Fitting a minibinder to a RES domain-containing protein

The most distinctive residue in this site on a RES domain-containing protein has no side chain at all. It is a glycine at the start of a strand, with its backbone available to pair with a strand from another protein. Here that partner was a minibinder of 67 residues. Every structure and outcome below was computed, and none has been confirmed by experiment.

The target sequence: MIELPHFASAAYRVHDPKWAFMPTSGDGAGDHGGRLNRVGVPALYLSLDEATAVAEYKQLSALMPPGLIVSYEVDVASVIDFRAGYSGAWDPLWQELYCDWRRMWFNERVEPPTWLLGDMALEVGARGILFPSQARPEGINLVLFTEALDSQDSLRVFDPRGQLPRDPSSWT

The starting binder: NDDDYDYSKFDVAWSVFEEDGGYYVKILYSPIEDPGNIVKIEVIPVEDFEEAEEVANEIQEELDALR

Here is the predicted structure of the unmutated complex.
Amino acid sequence: MIELPHFASAAYRVHDPKWAFMPTSGDGAGDHGGRLNRVGVPALYLSLDEATAVAEYKQLSALMPPGLIVSYEVDVASVIDFRAGYSGAWDPLWQELYCDWRRMWFNERVEPPTWLLGDMALEVGARGILFPSQARPEGINLVLFTEALDSQDSLRVFDPRGQLPRDPSSWT
Amino acid sequence: NDDDYDYSKFDVAWSVFEEDGGYYVKILYSPIEDPGNIVKIEVIPVEDFEEAEEVANEIQEELDALR
Repeated sequence: MIELPHFASAAYRVHDPKWAFMPTSGDGAGDHGGRLNRVGVPALYLSLDEATAVAEYKQLSALMPPGLIVSYEVDVASVIDFRAGYSGAWDPLWQELYCDWRRMWFNERVEPPTWLLGDMALEVGARGILFPSQARPEGINLVLFTEALDSQDSLRVFDPRGQLPRDPSSWT
Repeated sequence: NDDDYDYSKFDVAWSVFEEDGGYYVKILYSPIEDPGNIVKIEVIPVEDFEEAEEVANEIQEELDALR
């Protein structure tokens, strides 16, 4: 049986400053698909420390302007905790977690097997999944399924002066 | 005192924070080839987010000019 512990932590995501105007939105991953979310399922991918967030960003964006690190406070009722990695207690599908999902989806037009992990997480009522980072071996990522959050959960951006961008025009 | 890194090999990321009524930009330096290895952090007081972004961009431009 998968346990669904409560989880609360600081978390981080690096944005291209140009696109940082909706920092709690999962719509980008929802529109295109992500590692653990199929197209049509909004998801926000976070890291539990700044170094991991920087590594994740640079893995995808080698020639970008300096990335803006956005800090979050996460407090969610239930998550799937895969931080210890695969063991025999897990469904074998979890061995596929680090498949090359981008190549499968964007190049080969094949749904990655990891989308089934996201589907299962939603089906059992998890708000997200904690999993080890490939970009930084000691780092931990957290995907949040933003439409699964309800009154038991909170996701807050640390923006003390309300000065993060409000829309793309704020960069001009 | 090991601050003799080859800065031509660095990029920056940045964040903002407020502490004790002050507003700050935090600049994180990492090697281009190992971006998760944050080797230097610089905290600079700023007036607002716009100045924070200007500082971060200026630092990145100075690093870019080294390569």

At the outset, Trp14 on the binder's first strand made backbone hydrogen bonds with that glycine, target Gly67, and with target Ile69. The binder's second strand, loops and helix touched the surrounding surface. A script chose the swaps, always in the binder, and applied each set to the best design so far, called the incumbent.

The first design combined Y23F and A56Y. Binder Tyr23, on the second strand, rested against target Arg161, while Ala56 in the helix grazed target Pro66. The pair was predicted to weaken binding. Phe23 kept its contact and Tyr56 reached Pro66, but binder Val12 lost its packing on that proline and Trp14 its hydrogen bond to it. The bulky tyrosine may have crowded the first strand.

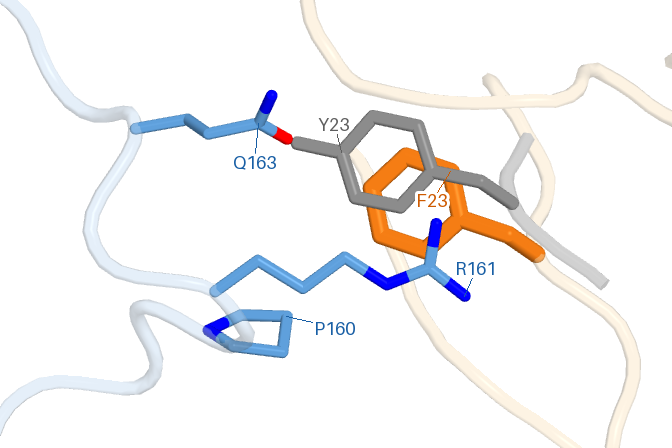
Y23F near target Pro160, Arg161 and Gln163, with the old side chain in gray, the new one in orange and target residues in blue. Here and below, any dashes link polar atoms that lie close in one sampled model; some don't hold up in repeat predictions, and the text doesn't count them.

Next came W14F, G22F, G36S and E47D. Binder Trp14 lay against target Pro17, Pro66 and Leu68, Gly36 hydrogen-bonded through its backbone to target Arg136, and Gly22 and Glu47 skimmed target Arg161. Predicted binding fell sharply. The binder could not be placed reliably, so no contacts were available to explain the loss.

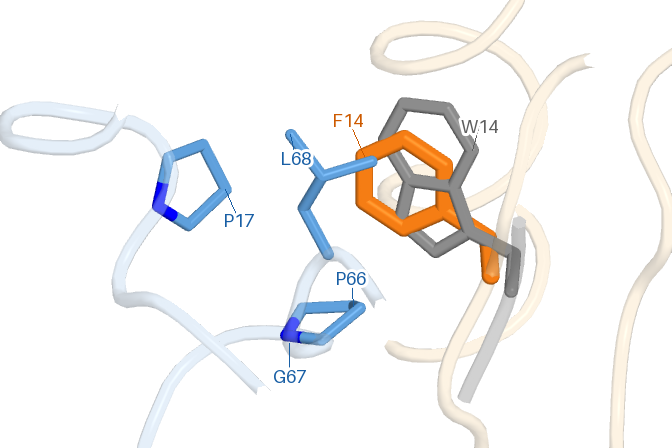
W14F with target Pro17, Pro66, Gly67 and Leu68.

Another design paired A13F with D64M. On the binder's first strand, Ala13 touched only target Ile69, and Asp64 in the helix had no lasting partner. These swaps were predicted to strengthen binding, and both passed into a new incumbent. Phe13 nestled among target Val14, Val54, Lys58, Leu63, Gly67 and Ile69, while binder Val12 gained a backbone hydrogen bond with Gly67. Met64 found no partner, so the likelier cause was the ring filling a largely hydrophobic pocket, though neither swap was tested alone.

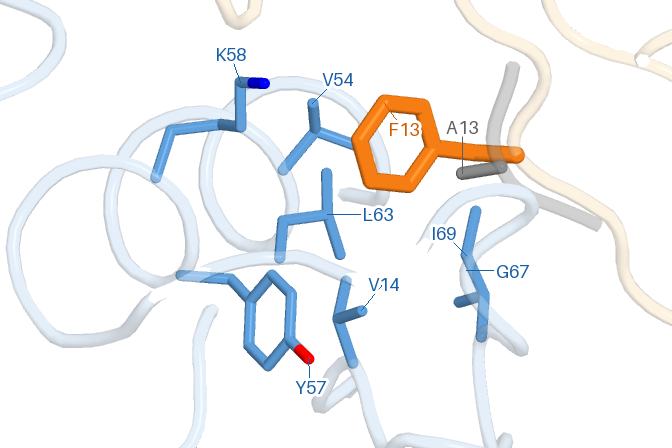
A13F among target Val14, Val54, Tyr57, Lys58, Leu63, Gly67 and Ile69.

P35I and F49Y followed. The binder's loop residue Pro35 leaned on target Lys58, and its helix residue Phe49 on target Leu68, Gln163 and Leu164. Binding was predicted to weaken. Ile35 added target Val54, but Tyr49 lost Leu68, and Lys58 parted from binder Asp11 and Phe13. Either a reshaped loop or an awkwardly placed hydroxyl could have been responsible.

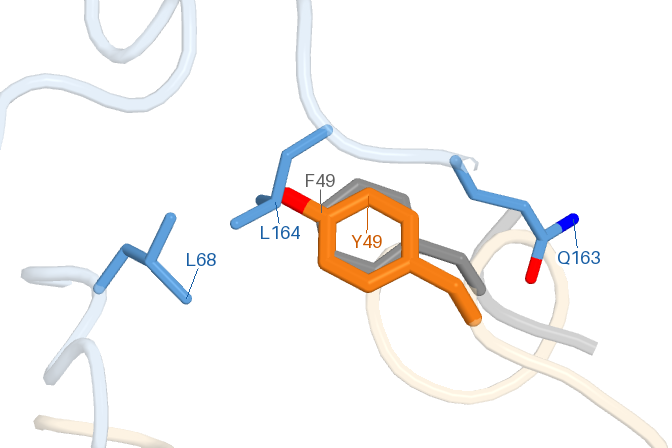
F49Y beside target Leu68, Gln163 and Leu164.

The swaps L28E and D48R both altered charge. Leu28, on the binder's second strand, covered target Glu50 and Ile69, while Asp48 in a loop brushed target Gln163. The prediction was for much weaker binding, and no trustworthy complex emerged. Putting a glutamate beside another glutamate and a hydrophobic isoleucine was plausibly costly, as was bringing an arginine into the neighborhood of target Arg161.

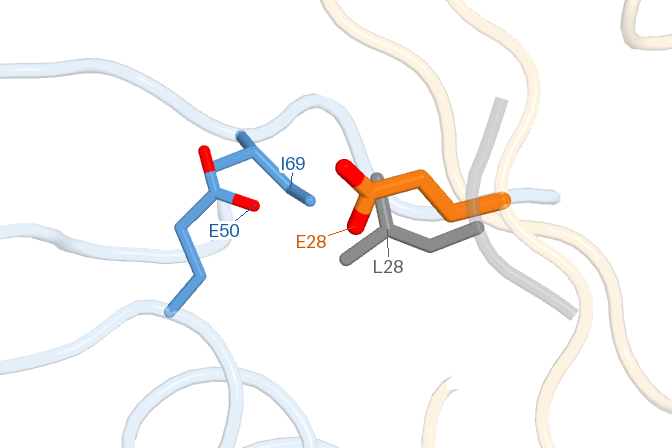
L28E with target Glu50 and Ile69.

E19R changed a first-strand residue with no regular target contact, and its companion A56V enlarged a helix alanine that now sat against target Pro66. Together they were predicted to weaken binding. Arg19 remained unpartnered and Val56 still met Pro66, while binder Ser15 lost its hydrogen bond to target Glu50 and Lys26 its packing there. The local contacts offered no clear explanation.

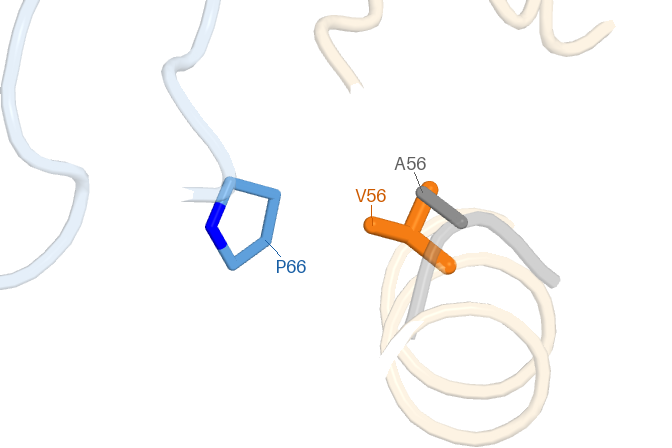
A56V next to target Pro66.

Both F49A and Q60R lay in the binder's helix, where Phe49 contacted target Leu68, Gln163 and Leu164, and Gln60 contacted target Pro65 and Pro66. Modelled binding weakened greatly, and the binder had no dependable placement. Alanine may have left a hydrophobic patch uncovered, although the arginine's share could not be separated.

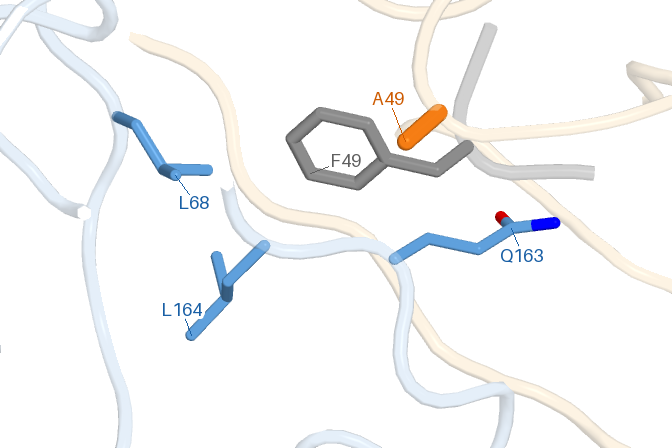
F49A with target Leu68, Gln163 and Leu164.

Two loop swaps, P35A and D48E, altered the binder proline resting on target Lys58 and the aspartate at the fringe of target Gln163. Predicted binding was essentially unchanged, and the incumbent stayed. Ala35 and Glu48 reproduced the old contacts, suggesting that neither the proline ring nor the acid's exact length mattered much.

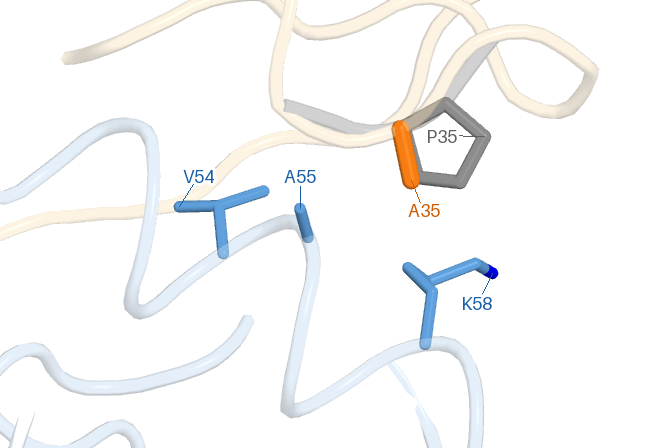
P35A near target Val54, Ala55 and Lys58.

Then came E47M and A56R. Binder Glu47, in a loop, hydrogen-bonded through its backbone to target Arg161, and Ala56 abutted target Pro66. This design was predicted to weaken binding severely. Met47 preserved the backbone bond, but Arg56 hardly reached Pro66, and binder Val12 lost its contacts with target Pro66 and Gly67. As with tyrosine at position 56, a large side chain seemed to disturb the nearby strand.

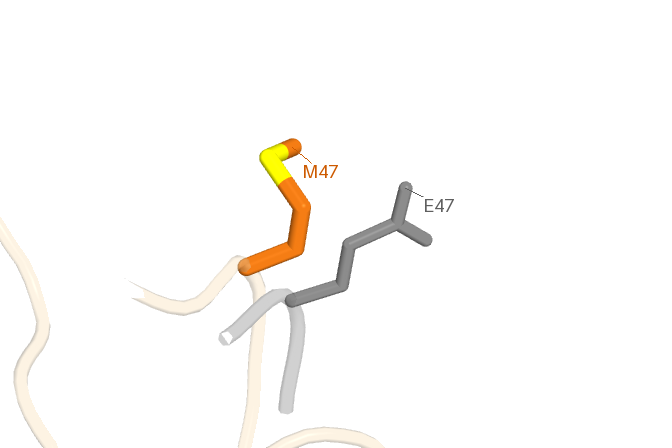
E47M, with no target residue close enough to be drawn.

Y23V, K26M and L28I changed the binder's second strand, alongside E47G in the loop. Tyr23 and Glu47 had contacted target Arg161, Lys26 formed a salt bridge with target Glu50, and Leu28 lay over target Glu50 and Ile69. A steep drop in predicted binding resulted, with no reliable arrangement of the two chains. Losing the salt bridge was one possible cause among several.

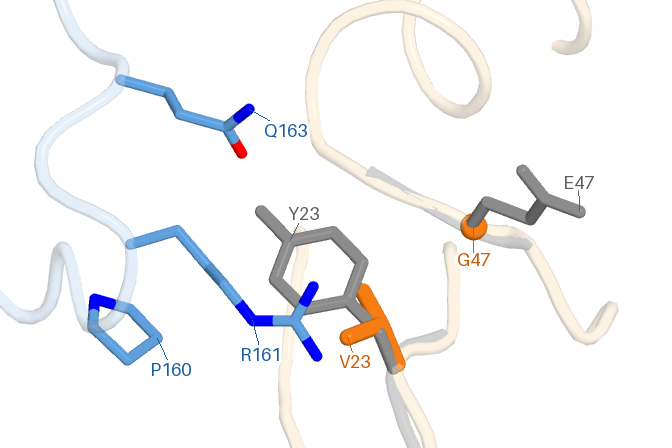
Y23V and E47G laid onto the incumbent's pose, with target Pro160, Arg161 and Gln163.

On the first strand, V12A was tried with V16I. Binder Val12 pressed on target Pro66 and paired with the backbone of target Gly67, whereas Val16 only just reached target Phe158. The computed effect was weaker binding. Ile16 stayed marginal, and Ala12 lost both the close packing and the backbone bond. Valine favors strand geometry more than alanine does, which may have helped hold that pairing.

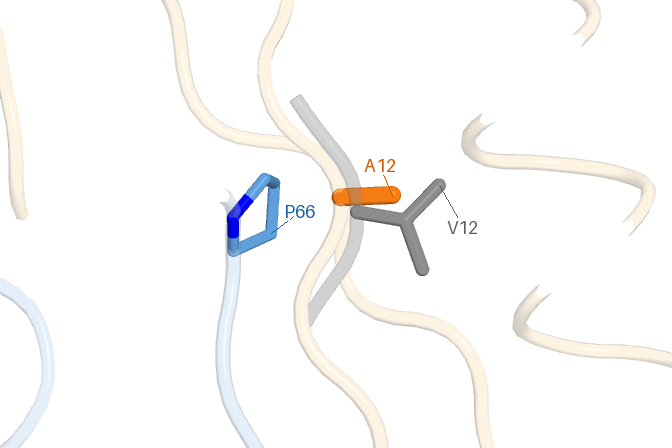
V12A beside target Pro66.

W14Y and E18D also fell on the first strand. Binder Trp14 touched target Pro17, Pro66 and Leu68, while Glu18 touched target Pro160 and formed a salt bridge with target Arg161. Binding was predicted to stay about level, so neither swap was kept. Tyr14 retained the packing and backbone bonds, and Asp18 the salt bridge. Another aromatic ring and a shorter acid could apparently do the same jobs.

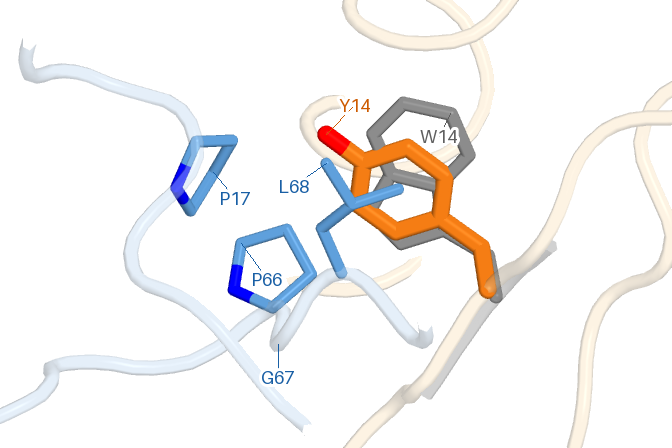
W14Y with target Pro17, Pro66, Gly67 and Leu68.

The next design carried F13S and E18L, replacing the binder's ring in the pocket around target Val14 and Val54 and the acid paired with target Arg161. It was predicted to weaken binding substantially. Ser13 reached only target Ile69, Leu18 offered packing without a salt bridge, and binder Val12 lost its bond to target Gly67. The pocket contacts had reverted to those of the original alanine, pointing to the missing ring as a likely contributor.

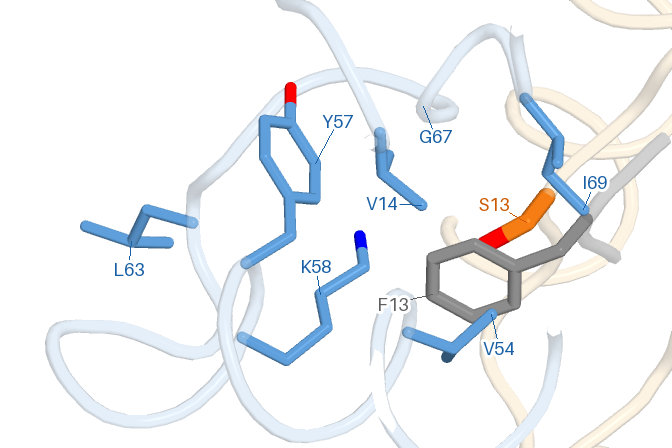
F13S among target Val14, Val54, Tyr57, Lys58, Leu63, Gly67 and Ile69.

V12M, F13V, W14M and L28F exchanged one set of hydrophobic residues for another. Binder positions 12 to 14 had run along target Pro66 through Ile69, with Phe13 in the pocket, and Leu28 met target Glu50 and Ile69. Predicted binding was far weaker. Val13 fell short of target Val14 and Leu63, Met14 lost target Pro17 and Pro66, and Met12 no longer paired with target Gly67, though Phe28 kept the old contacts. Side-chain shape appeared to matter as well as hydrophobicity.

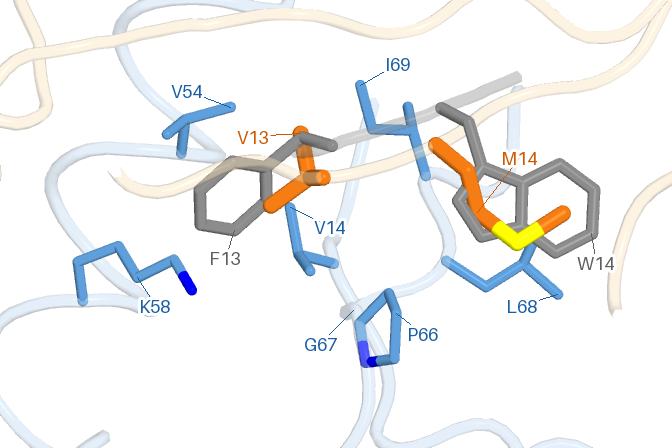
F13V and W14M with target Val14, Val54, Lys58, Pro66, Gly67, Leu68 and Ile69.

D11R, F13D, E18N and N57F arrived together. Binder Asp11 and Glu18 held salt bridges to target Lys58 and Arg161 respectively, Phe13 occupied the pocket, and Asn57 in the helix touched target Pro66. The combination was predicted to weaken binding markedly. Both bridges disappeared and Arg11 made only glancing contacts, although Phe57 added target Pro65. Asp13 hydrogen-bonded to the backbone of target Gly67, probably poor compensation for placing a charge in hydrophobic surroundings.

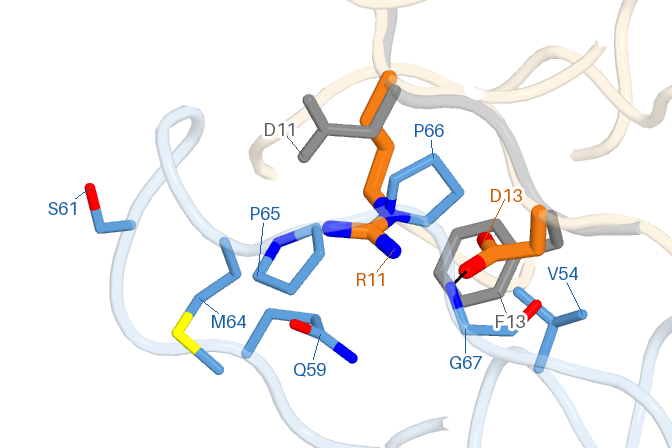
F13D and D11R with target Val54, Gln59, Ser61, Met64, Pro65, Pro66 and Gly67.

D11L and F49L introduced leucines into the binder's first strand and helix. Asp11 had bridged to target Lys58 and touched target Pro65, while Phe49 lay on target Leu68, Gln163 and Leu164. Predicted binding strengthened, making this the incumbent. Leu11 settled against target Leu60, Ser61 and Ala62, and binder Pro35 also met Leu60. Leu49 gave up Leu68 but kept its other contacts. Hydrophobic packing against the target's loop may have outweighed the exposed salt bridge, although the two swaps were not separated.

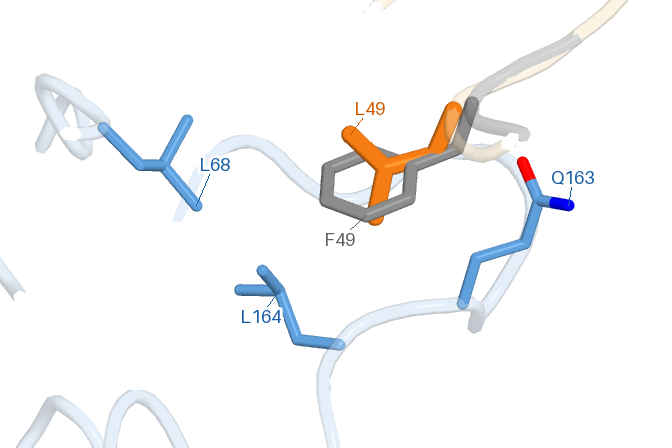
F49L beside target Leu68, Gln163 and Leu164.

That incumbent received L11I, S15L, E18P and E53D. Binder Leu11 touched the target loop from Leu60 to Ala62, and Ser15 hydrogen-bonded to target Glu50 and touched target Ile69. Glu18 contacted target Phe158, Pro160 and Arg161, while Glu53 in the helix skimmed target Pro17. The set was predicted to strengthen binding and was carried forward. Ile11 met target Leu60 and Met64, Leu15 spread across target Tyr12, Glu50 and Ile69, and Pro18 rested on Phe158, giving up the salt bridge to Arg161. Asp53 had no consistent partner. Broader nonpolar coverage plausibly made up for the lost polar bonds, but no single swap could be credited.

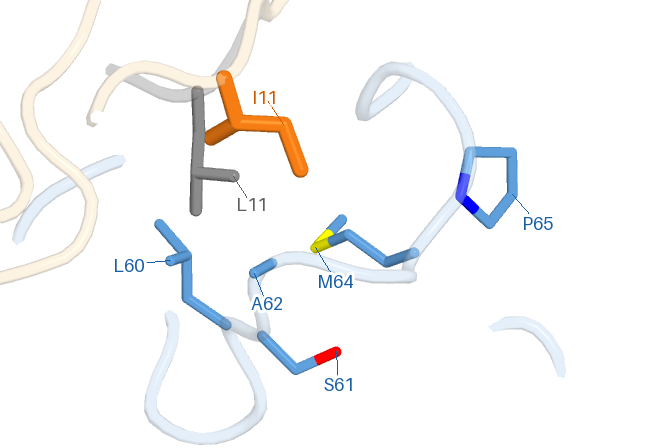
L11I with target Leu60, Ser61, Ala62, Met64 and Pro65.

This last design was the best overall, predicted to bind far more strongly than the start. Its net changes were D11I, A13F, S15L, E18P, F49L, E53D and D64M.

The final binder: NDDDYDYSKFIVFWLVFPEDGGYYVKILYSPIEDPGNIVKIEVIPVEDLEEADEVANEIQEELMALR

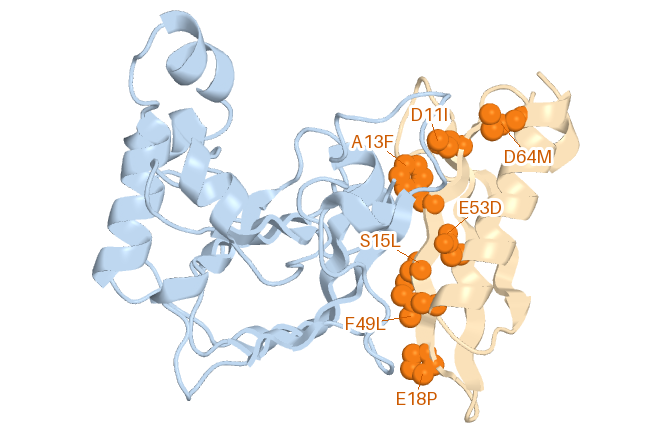
The whole final complex, with the target in pale blue, the binder in pale orange and side chains that differ from the start as orange spheres.

For this target, the predictions favored a binder strand paired with the backbone of Gly67 and Ile69 and lined with well-fitted hydrophobic side chains. That meant phenylalanine at binder position 13, reaching target Val14 and Val54, flanked by valine at 12 and tryptophan or tyrosine at 14. The preferred designs also had leucine or isoleucine at 11 against target Leu60, leucine at 15 against target Tyr12, and leucine at 49 against target Gln163 and Leu164, though each arrived with other swaps. They retained binder Lys26 opposite target Glu50, Leu28 on target Ile69, and a small alanine at 56 beside target Pro66.

The predictions disfavored designs with a small or charged residue at binder position 13, an acid at 28, alanine or tyrosine at 49, or extra bulk at 56. The original salt bridges from binder positions 11 and 18 appeared dispensable, provided the pocket stayed filled and nonpolar packing grew around it.